# A minibinder on the surface of a DUF1905 domain

The binder covers a patch of β-strands and flanking loops on a DUF1905 domain-containing protein from Bacillota. The patch is hydrophobic toward its middle, with polar and charged side chains around the rim.

Target sequence: MTDALAEHDLAFQTQPALNPKTYTFDAKIHESHVGKGGAYVIFPYDVRQEFDKGRVKVDATFDGEPYAGSIVNMGEKNADGSICYILGMLKSIRTKLNKTIDDTVHVTVQERQ

Starting binder, 82 residues: SLEEDARNLLRALVYLAKNFGYSREKVARAGAEALERNGGDVLALTAEELESALRPVVGNNDDFIYAALDFFEQIKQDIRAQ

A model of the two together, with the target as the first chain:
């Protein structure tokens, strides 16, 4: 049996480590143009600085309710001119939480595969 | 309905086209043609097919593609949750 083949396979399988940081913040719920009743929250960090990429797959919670999604640049700018990164919030989650546009939600975010 | 689902996807793509400065008409047409090849069924359309349809319009703008595919996934999740 050949440990050399195992080492060769391991070298090709090596993946960059995920960012282990958990981001926690309160956010206002914004109306989205995605579907009927879509919403989003702004991710208040510079995604390229924090993750060194333009899209981040995340495990999130909204007031503790889990959601697996992505943080993306939607082509808008924040008031200070920075890129507005967003995390979508499904209508089903907002309905479960009994929250509406302009309400505040407690958000946690952690990078996922 | 399939028609409502398709309209939701196309509306999202047109919104992104506006934000990023692409022709709303060209983006909508690319999305509609990809849907048509899949019977107008958003759930039948793959992320790869949608990206392939949009790339001729947006080129190497990966941020546009990332946002489009994210909105597409959210719409699919909403459909499946019904």

Two of the binder's helices form the interface. Helix 1 lies against the target loops H33–K36 and N73–E76. Helix 4 runs from the target's R48 and R55, across its strand residues V72 and I86, to its L90.

All structures and effects on binding here come from computation, so they are plausible estimates and none has been measured. Each design adds replacements to the running best and is compared with it, beginning with the starting binder.

## Helix 1 and the loop around target M74

L16A+F20L is predicted to be strongly deleterious. Binder L16 packs against target M74, while F20 spreads over target N73, M74 and G75. Alanine hardly reaches the methionine, and leucine keeps M74 and G75 but loses N73. Nearby, binder N19 trades its packing on target G75 and E76 for a hydrogen bond to E76. Thinner hydrophobic cover over this loop is a plausible cause, although the two replacements cannot be judged separately.

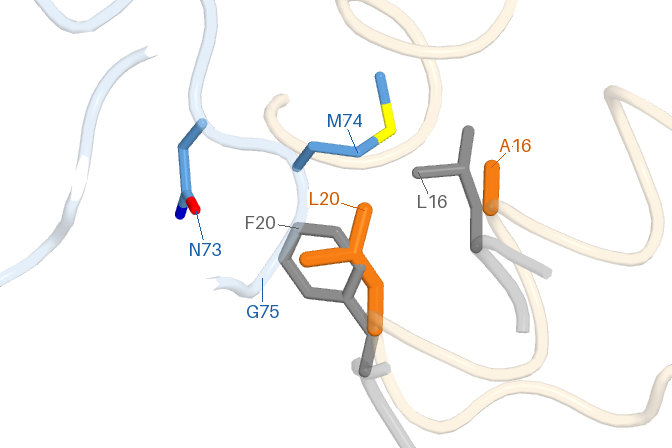
L16A+F20L beside target N73, M74 and G75, with old side chains in gray, new ones in orange and target residues in blue. Each close-up shows one of several predicted models, with close polar atoms joined by dashes; a bond that most other predictions lack is treated as absent in the text.

F20Q, on its own, also ranks far worse. Of the stretch of target loop that the phenylalanine covers, glutamine touches only G75. Its amide prefers water or a hydrogen-bond partner, and it gains no such partner on the target, which suggests that a polar group is poorly suited to this spot beside target M74.

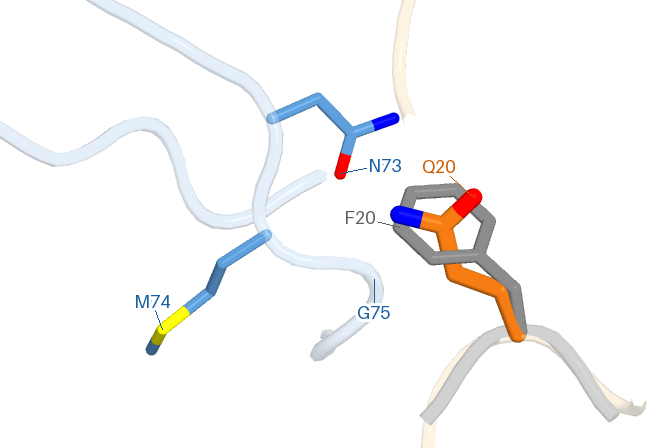
F20Q next to target N73, M74 and G75.

## Helix 4 near target R48, R55 and V72

D63Q+I75V is predicted to be severely damaging. Binder D63 forms a salt bridge with target R48 and a hydrogen bond with target N73, while I75 rests on target V34. Glutamine removes the charge and lengthens the side chain, and valine shortens a hydrophobic one. The variant cannot be placed on the target with confidence, so its contacts are unknown, and either replacement could be responsible.

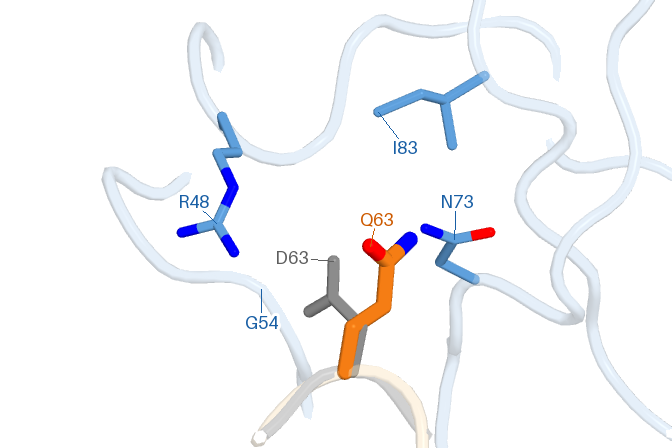
D63Q, with the variant laid onto the earlier design's pose, near target R48, G54 and N73.

Y66W+E73D is predicted to be beneficial, and it becomes the running best. Tryptophan packs against target G54 and R55, just as tyrosine does. A flat ring suits such a site, because glycine leaves the backbone exposed and arginine offers a broad surface to lie on. Binder position 73 has no stable contact with the target as either acid. With the partners unchanged, the contacts do not reveal the source of the gain.

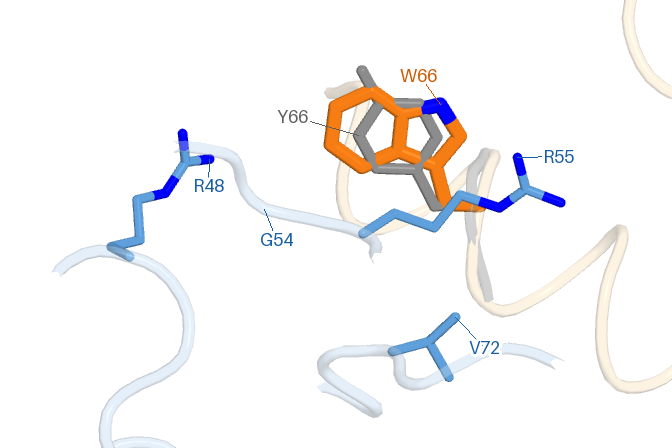
Y66W among target R48, G54, R55 and V72.

With W66D, the design ranks far worse. An acid might seem a natural partner for target R55, but the aspartate only packs against it, forms no salt bridge and loses target G54. The site appears to need the broad surface of a ring more than a complementary charge.

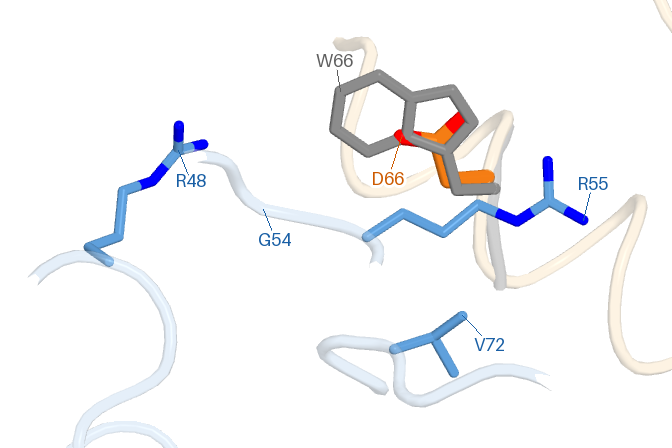
W66D with target R48, G54, R55 and V72.

A67W+D78M is predicted to be highly deleterious. Binder A67 sits against target V72, and D78 only grazes target L90 and K91. No reliable binding pose emerges for the variant. Tryptophan may be too bulky where an alanine already reaches the target, but that remains an inference, since the methionine arrives in the same design.

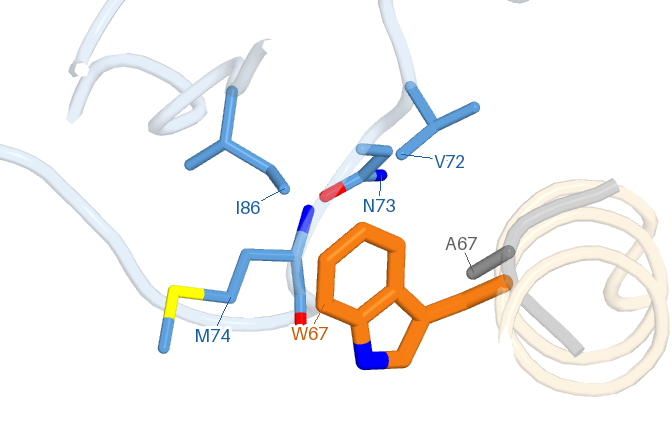
A67W near target V72, N73, M74 and I86.

## The two ends of helix 4

D78F ranks worse. The aspartate's faint contact with target L90 and K91 gives way to an equally faint one between phenylalanine and target K36. The ring thus finds little to bury itself against, and a negative charge near the target's lysines is removed. Both effects could count against a hydrophobic residue at this exposed edge.

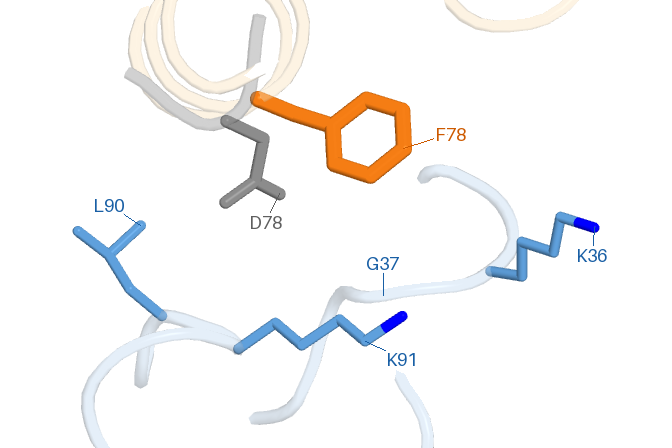
D78F near target K36, L90 and K91.

R7I+W66Y is predicted to be neutral, so the running best stays. Binder position 7, in helix 1, has no persistent target contact before or after, and the restored tyrosine packs on target G54 and R55 as tryptophan does. Unless R7I masks a difference, the two rings serve about equally well. The earlier gain from Y66W+E73D therefore cannot simply be credited to tryptophan.

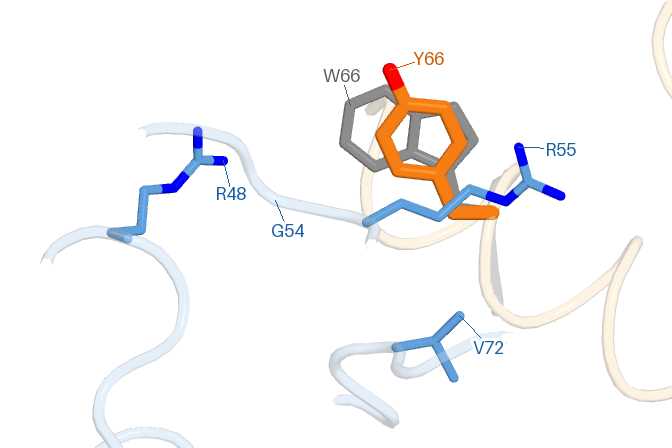
W66Y beside target R48, G54, R55 and V72.

D78E is predicted to be advantageous and is carried forward into a new running best. Where aspartate barely reaches, glutamate packs against target L90 and K91 and forms hydrogen bonds with the backbone of K91 and S92 and with the S92 side chain. Both target residues lie at the start of a helix, where free backbone NH groups welcome a carboxylate. The extra methylene probably supplies the necessary reach. Binder Q74 also gains contact with target V34, and binder Q77 a hydrogen bond to the backbone of target A68.

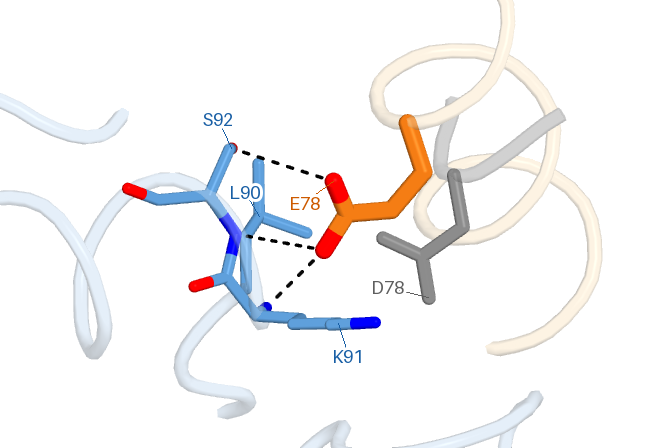
D78E with target L90, K91 and S92.

## Helix 1 along the target's loops

F20V is predicted to be tolerated, leaving the running best unchanged. Valine only brushes target M74 and G75, far less contact than phenylalanine makes. Elsewhere, binder A12 meets target V34 and binder A67 meets target M74, while binder N19 and F71 lose target G75 and I86, respectively. A large ring is apparently dispensable here. The contrast with F20Q, made in an earlier background, suggests that nonpolar character matters more than size.

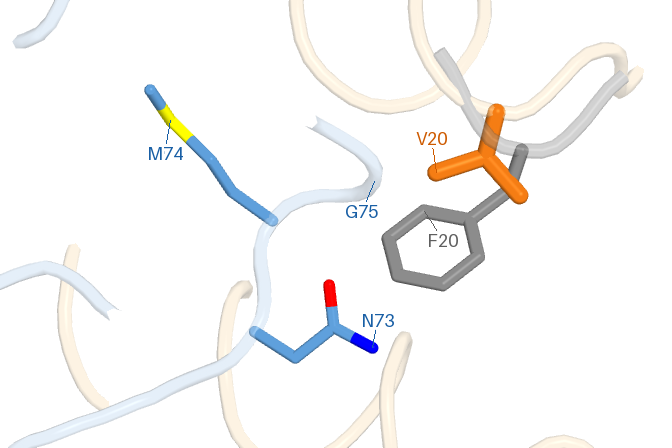
F20V beside target N73, M74 and G75.

E4D ranks about the same and is not kept. Binder E4 lies at the fringe of the interface, just touching target K36, and the shorter aspartate has no consistent contact. The charge is conserved, and so slight an interaction probably contributes little.

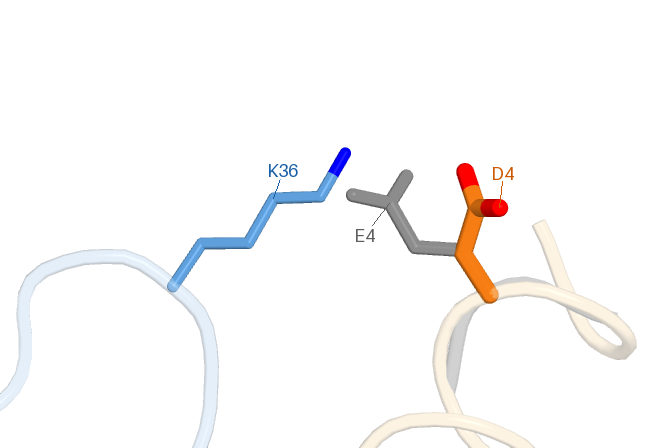
E4D near target K36.

For N8T, the prediction is deleterious. Binder N8 packs against target G35, whereas threonine lies against target K36. Binder D5 gains a salt bridge to K36 and A12 reaches target V34, but on helix 4, Q74 and I75 both lose V34 and Q77 loses its bond to the target A68 backbone. The branched threonine may shift how the binder sits on this loop, at a cost that the new salt bridge does not repay.

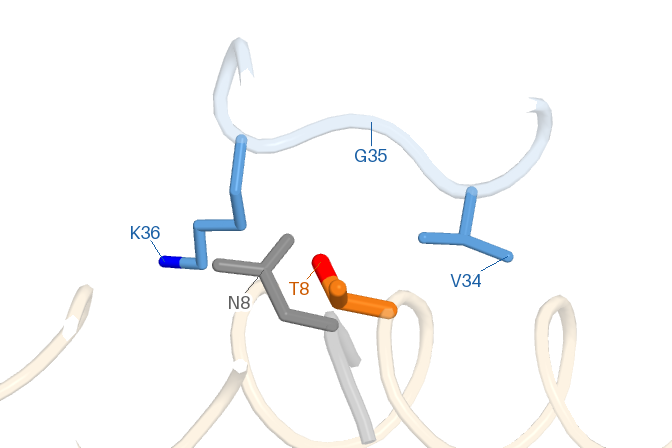
N8T with target V34, G35 and K36.

## Helix 4 across the target's strands

W66F is predicted to be neutral, and tryptophan remains in the running best. Phenylalanine gives up target G54, keeps R55 and extends to target V56, K57, S70 and V72. Binder D62 now packs on target R55, and binder D63 forms a salt bridge with it. A longer list of partners need not mean stronger predicted binding. Taken together, the variants at position 66 point to a preference for an aromatic ring, with little to choose among them.

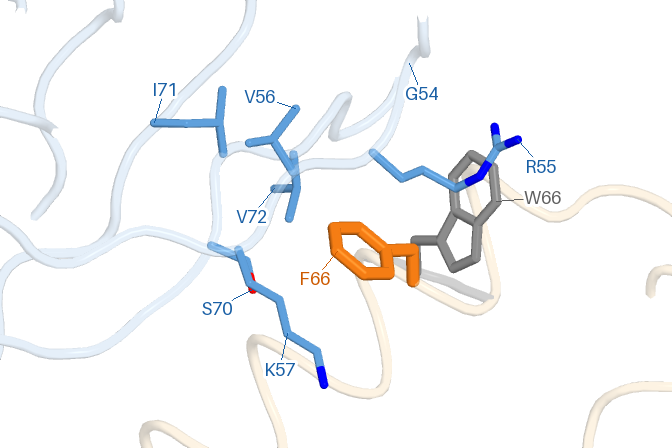
W66F among target G54, R55, V56, K57, S70 and V72.

D73N+Q74G ranks much worse. Binder D73 only skims target A68, and asparagine makes no lasting contact. Binder Q74 packs against target V34 and L90, and glycine loses both. Binder F71 also loses target I86, I75 loses target V34, and Q77 loses its backbone hydrogen bond. Glycine leaves a gap and tends to destabilize helices, making it the likelier cause, though the lost charge at position 73 may contribute.

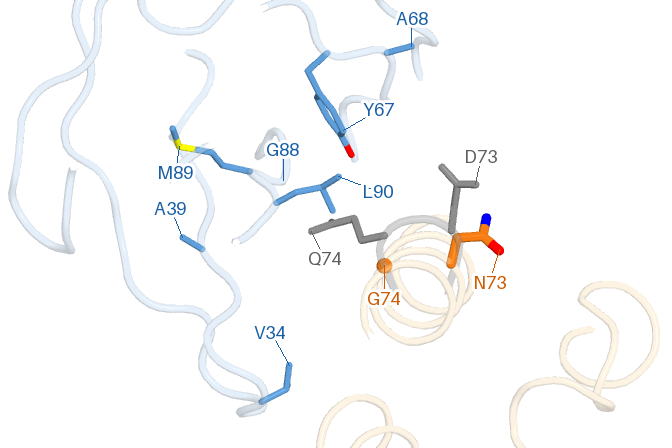
D73N+Q74G near target V34, A39, Y67, A68 and L90.

D70A is predicted to be damaging. Alanine still packs against target V72, so the direct contact does not explain the result. The differences appear in its neighbors: binder D63 stops packing on target N73, and binder Q74 leaves target V34 and L90 to pack on G88 and hydrogen-bond to the A39 backbone. The aspartate may help hold these side chains, or the whole helix, in position.

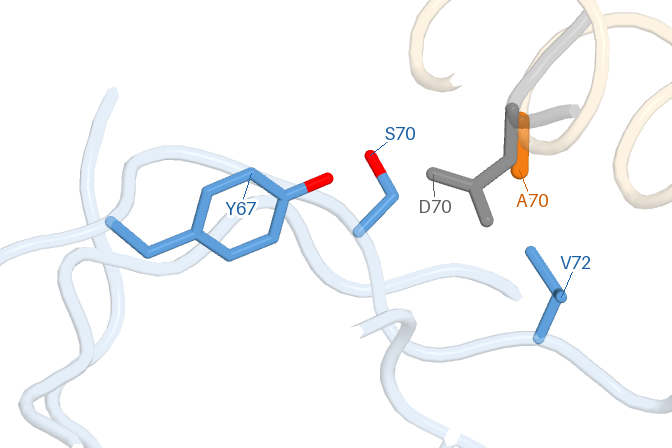
D70A with target Y67, S70 and V72.

L16F+Q77M ranks worse. In helix 1, phenylalanine keeps the leucine's contact with target M74 and adds target V34. In helix 4, methionine retains target L90 and adds Y67, but it cannot make the glutamine's hydrogen bond to the target A68 backbone. Binder N8, A67 and Q74 also lose target G35, V72 and V34, respectively. Crowding by the ring or loss of the hydrogen bond could each outweigh the added hydrophobic contact.

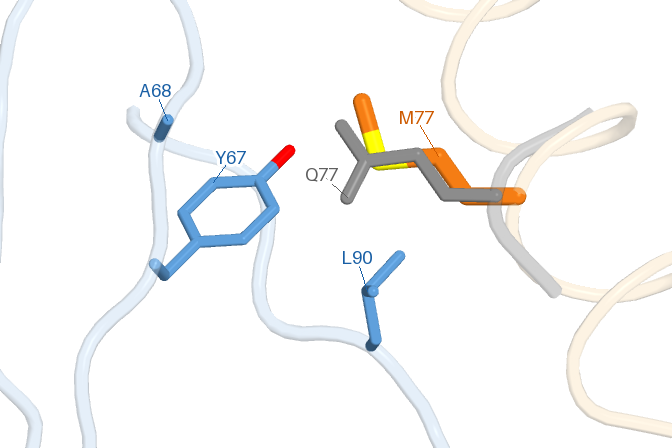
Q77M beside target Y67, A68 and L90.

## The whole interface

The best design overall carries Y66W+E73D+D78E. It ranks far better than the starting binder, and its interface is predicted with confidence.

Final sequence: SLEEDARNLLRALVYLAKNFGYSREKVARAGAEALERNGGDVLALTAEELESALRPVVGNNDDFIWAALDFFDQIKQEIRAQ

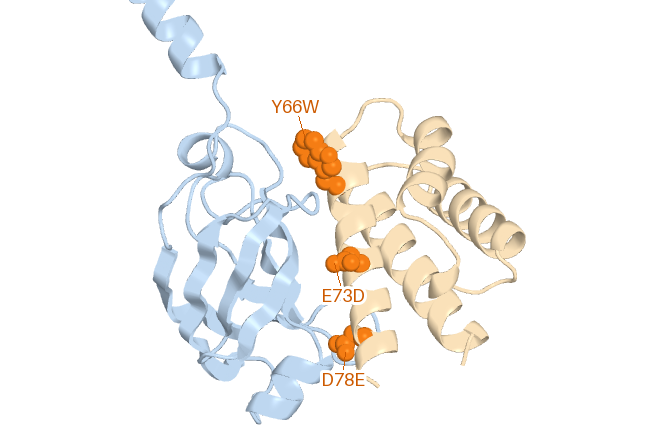
The whole final complex, with the target in pale blue, the binder in pale orange and the side chains that differ from the start as orange spheres.

On helix 4, the predictions favor an aromatic ring at binder position 66, against target R55, and a glutamate at 78 that reaches target K91 and S92. They also favor keeping binder D70. Binder D63 pairs with target R48, A67 fits against target V72, F71 and I75 cover target V34, and Q74 and Q77 flank target L90. These are sensible to retain, although F71 is never replaced and the others change only in paired replacements.

On helix 1, the predictions favor asparagine over threonine at position 8 and nonpolar side chains beside target M74, with phenylalanine or valine at 20 and, less certainly, leucine at 16. The fringe positions 4 and 7 appear more permissive.

The predictions argue against glutamine at binder position 20, aspartate at 66, alanine at 70 and phenylalanine at 78, and more tentatively against bulk at 67 and glycine at 74. Overall, they favor a binder that covers the target's hydrophobic middle without crowding it and meets the rim with polar side chains long enough to reach their partners.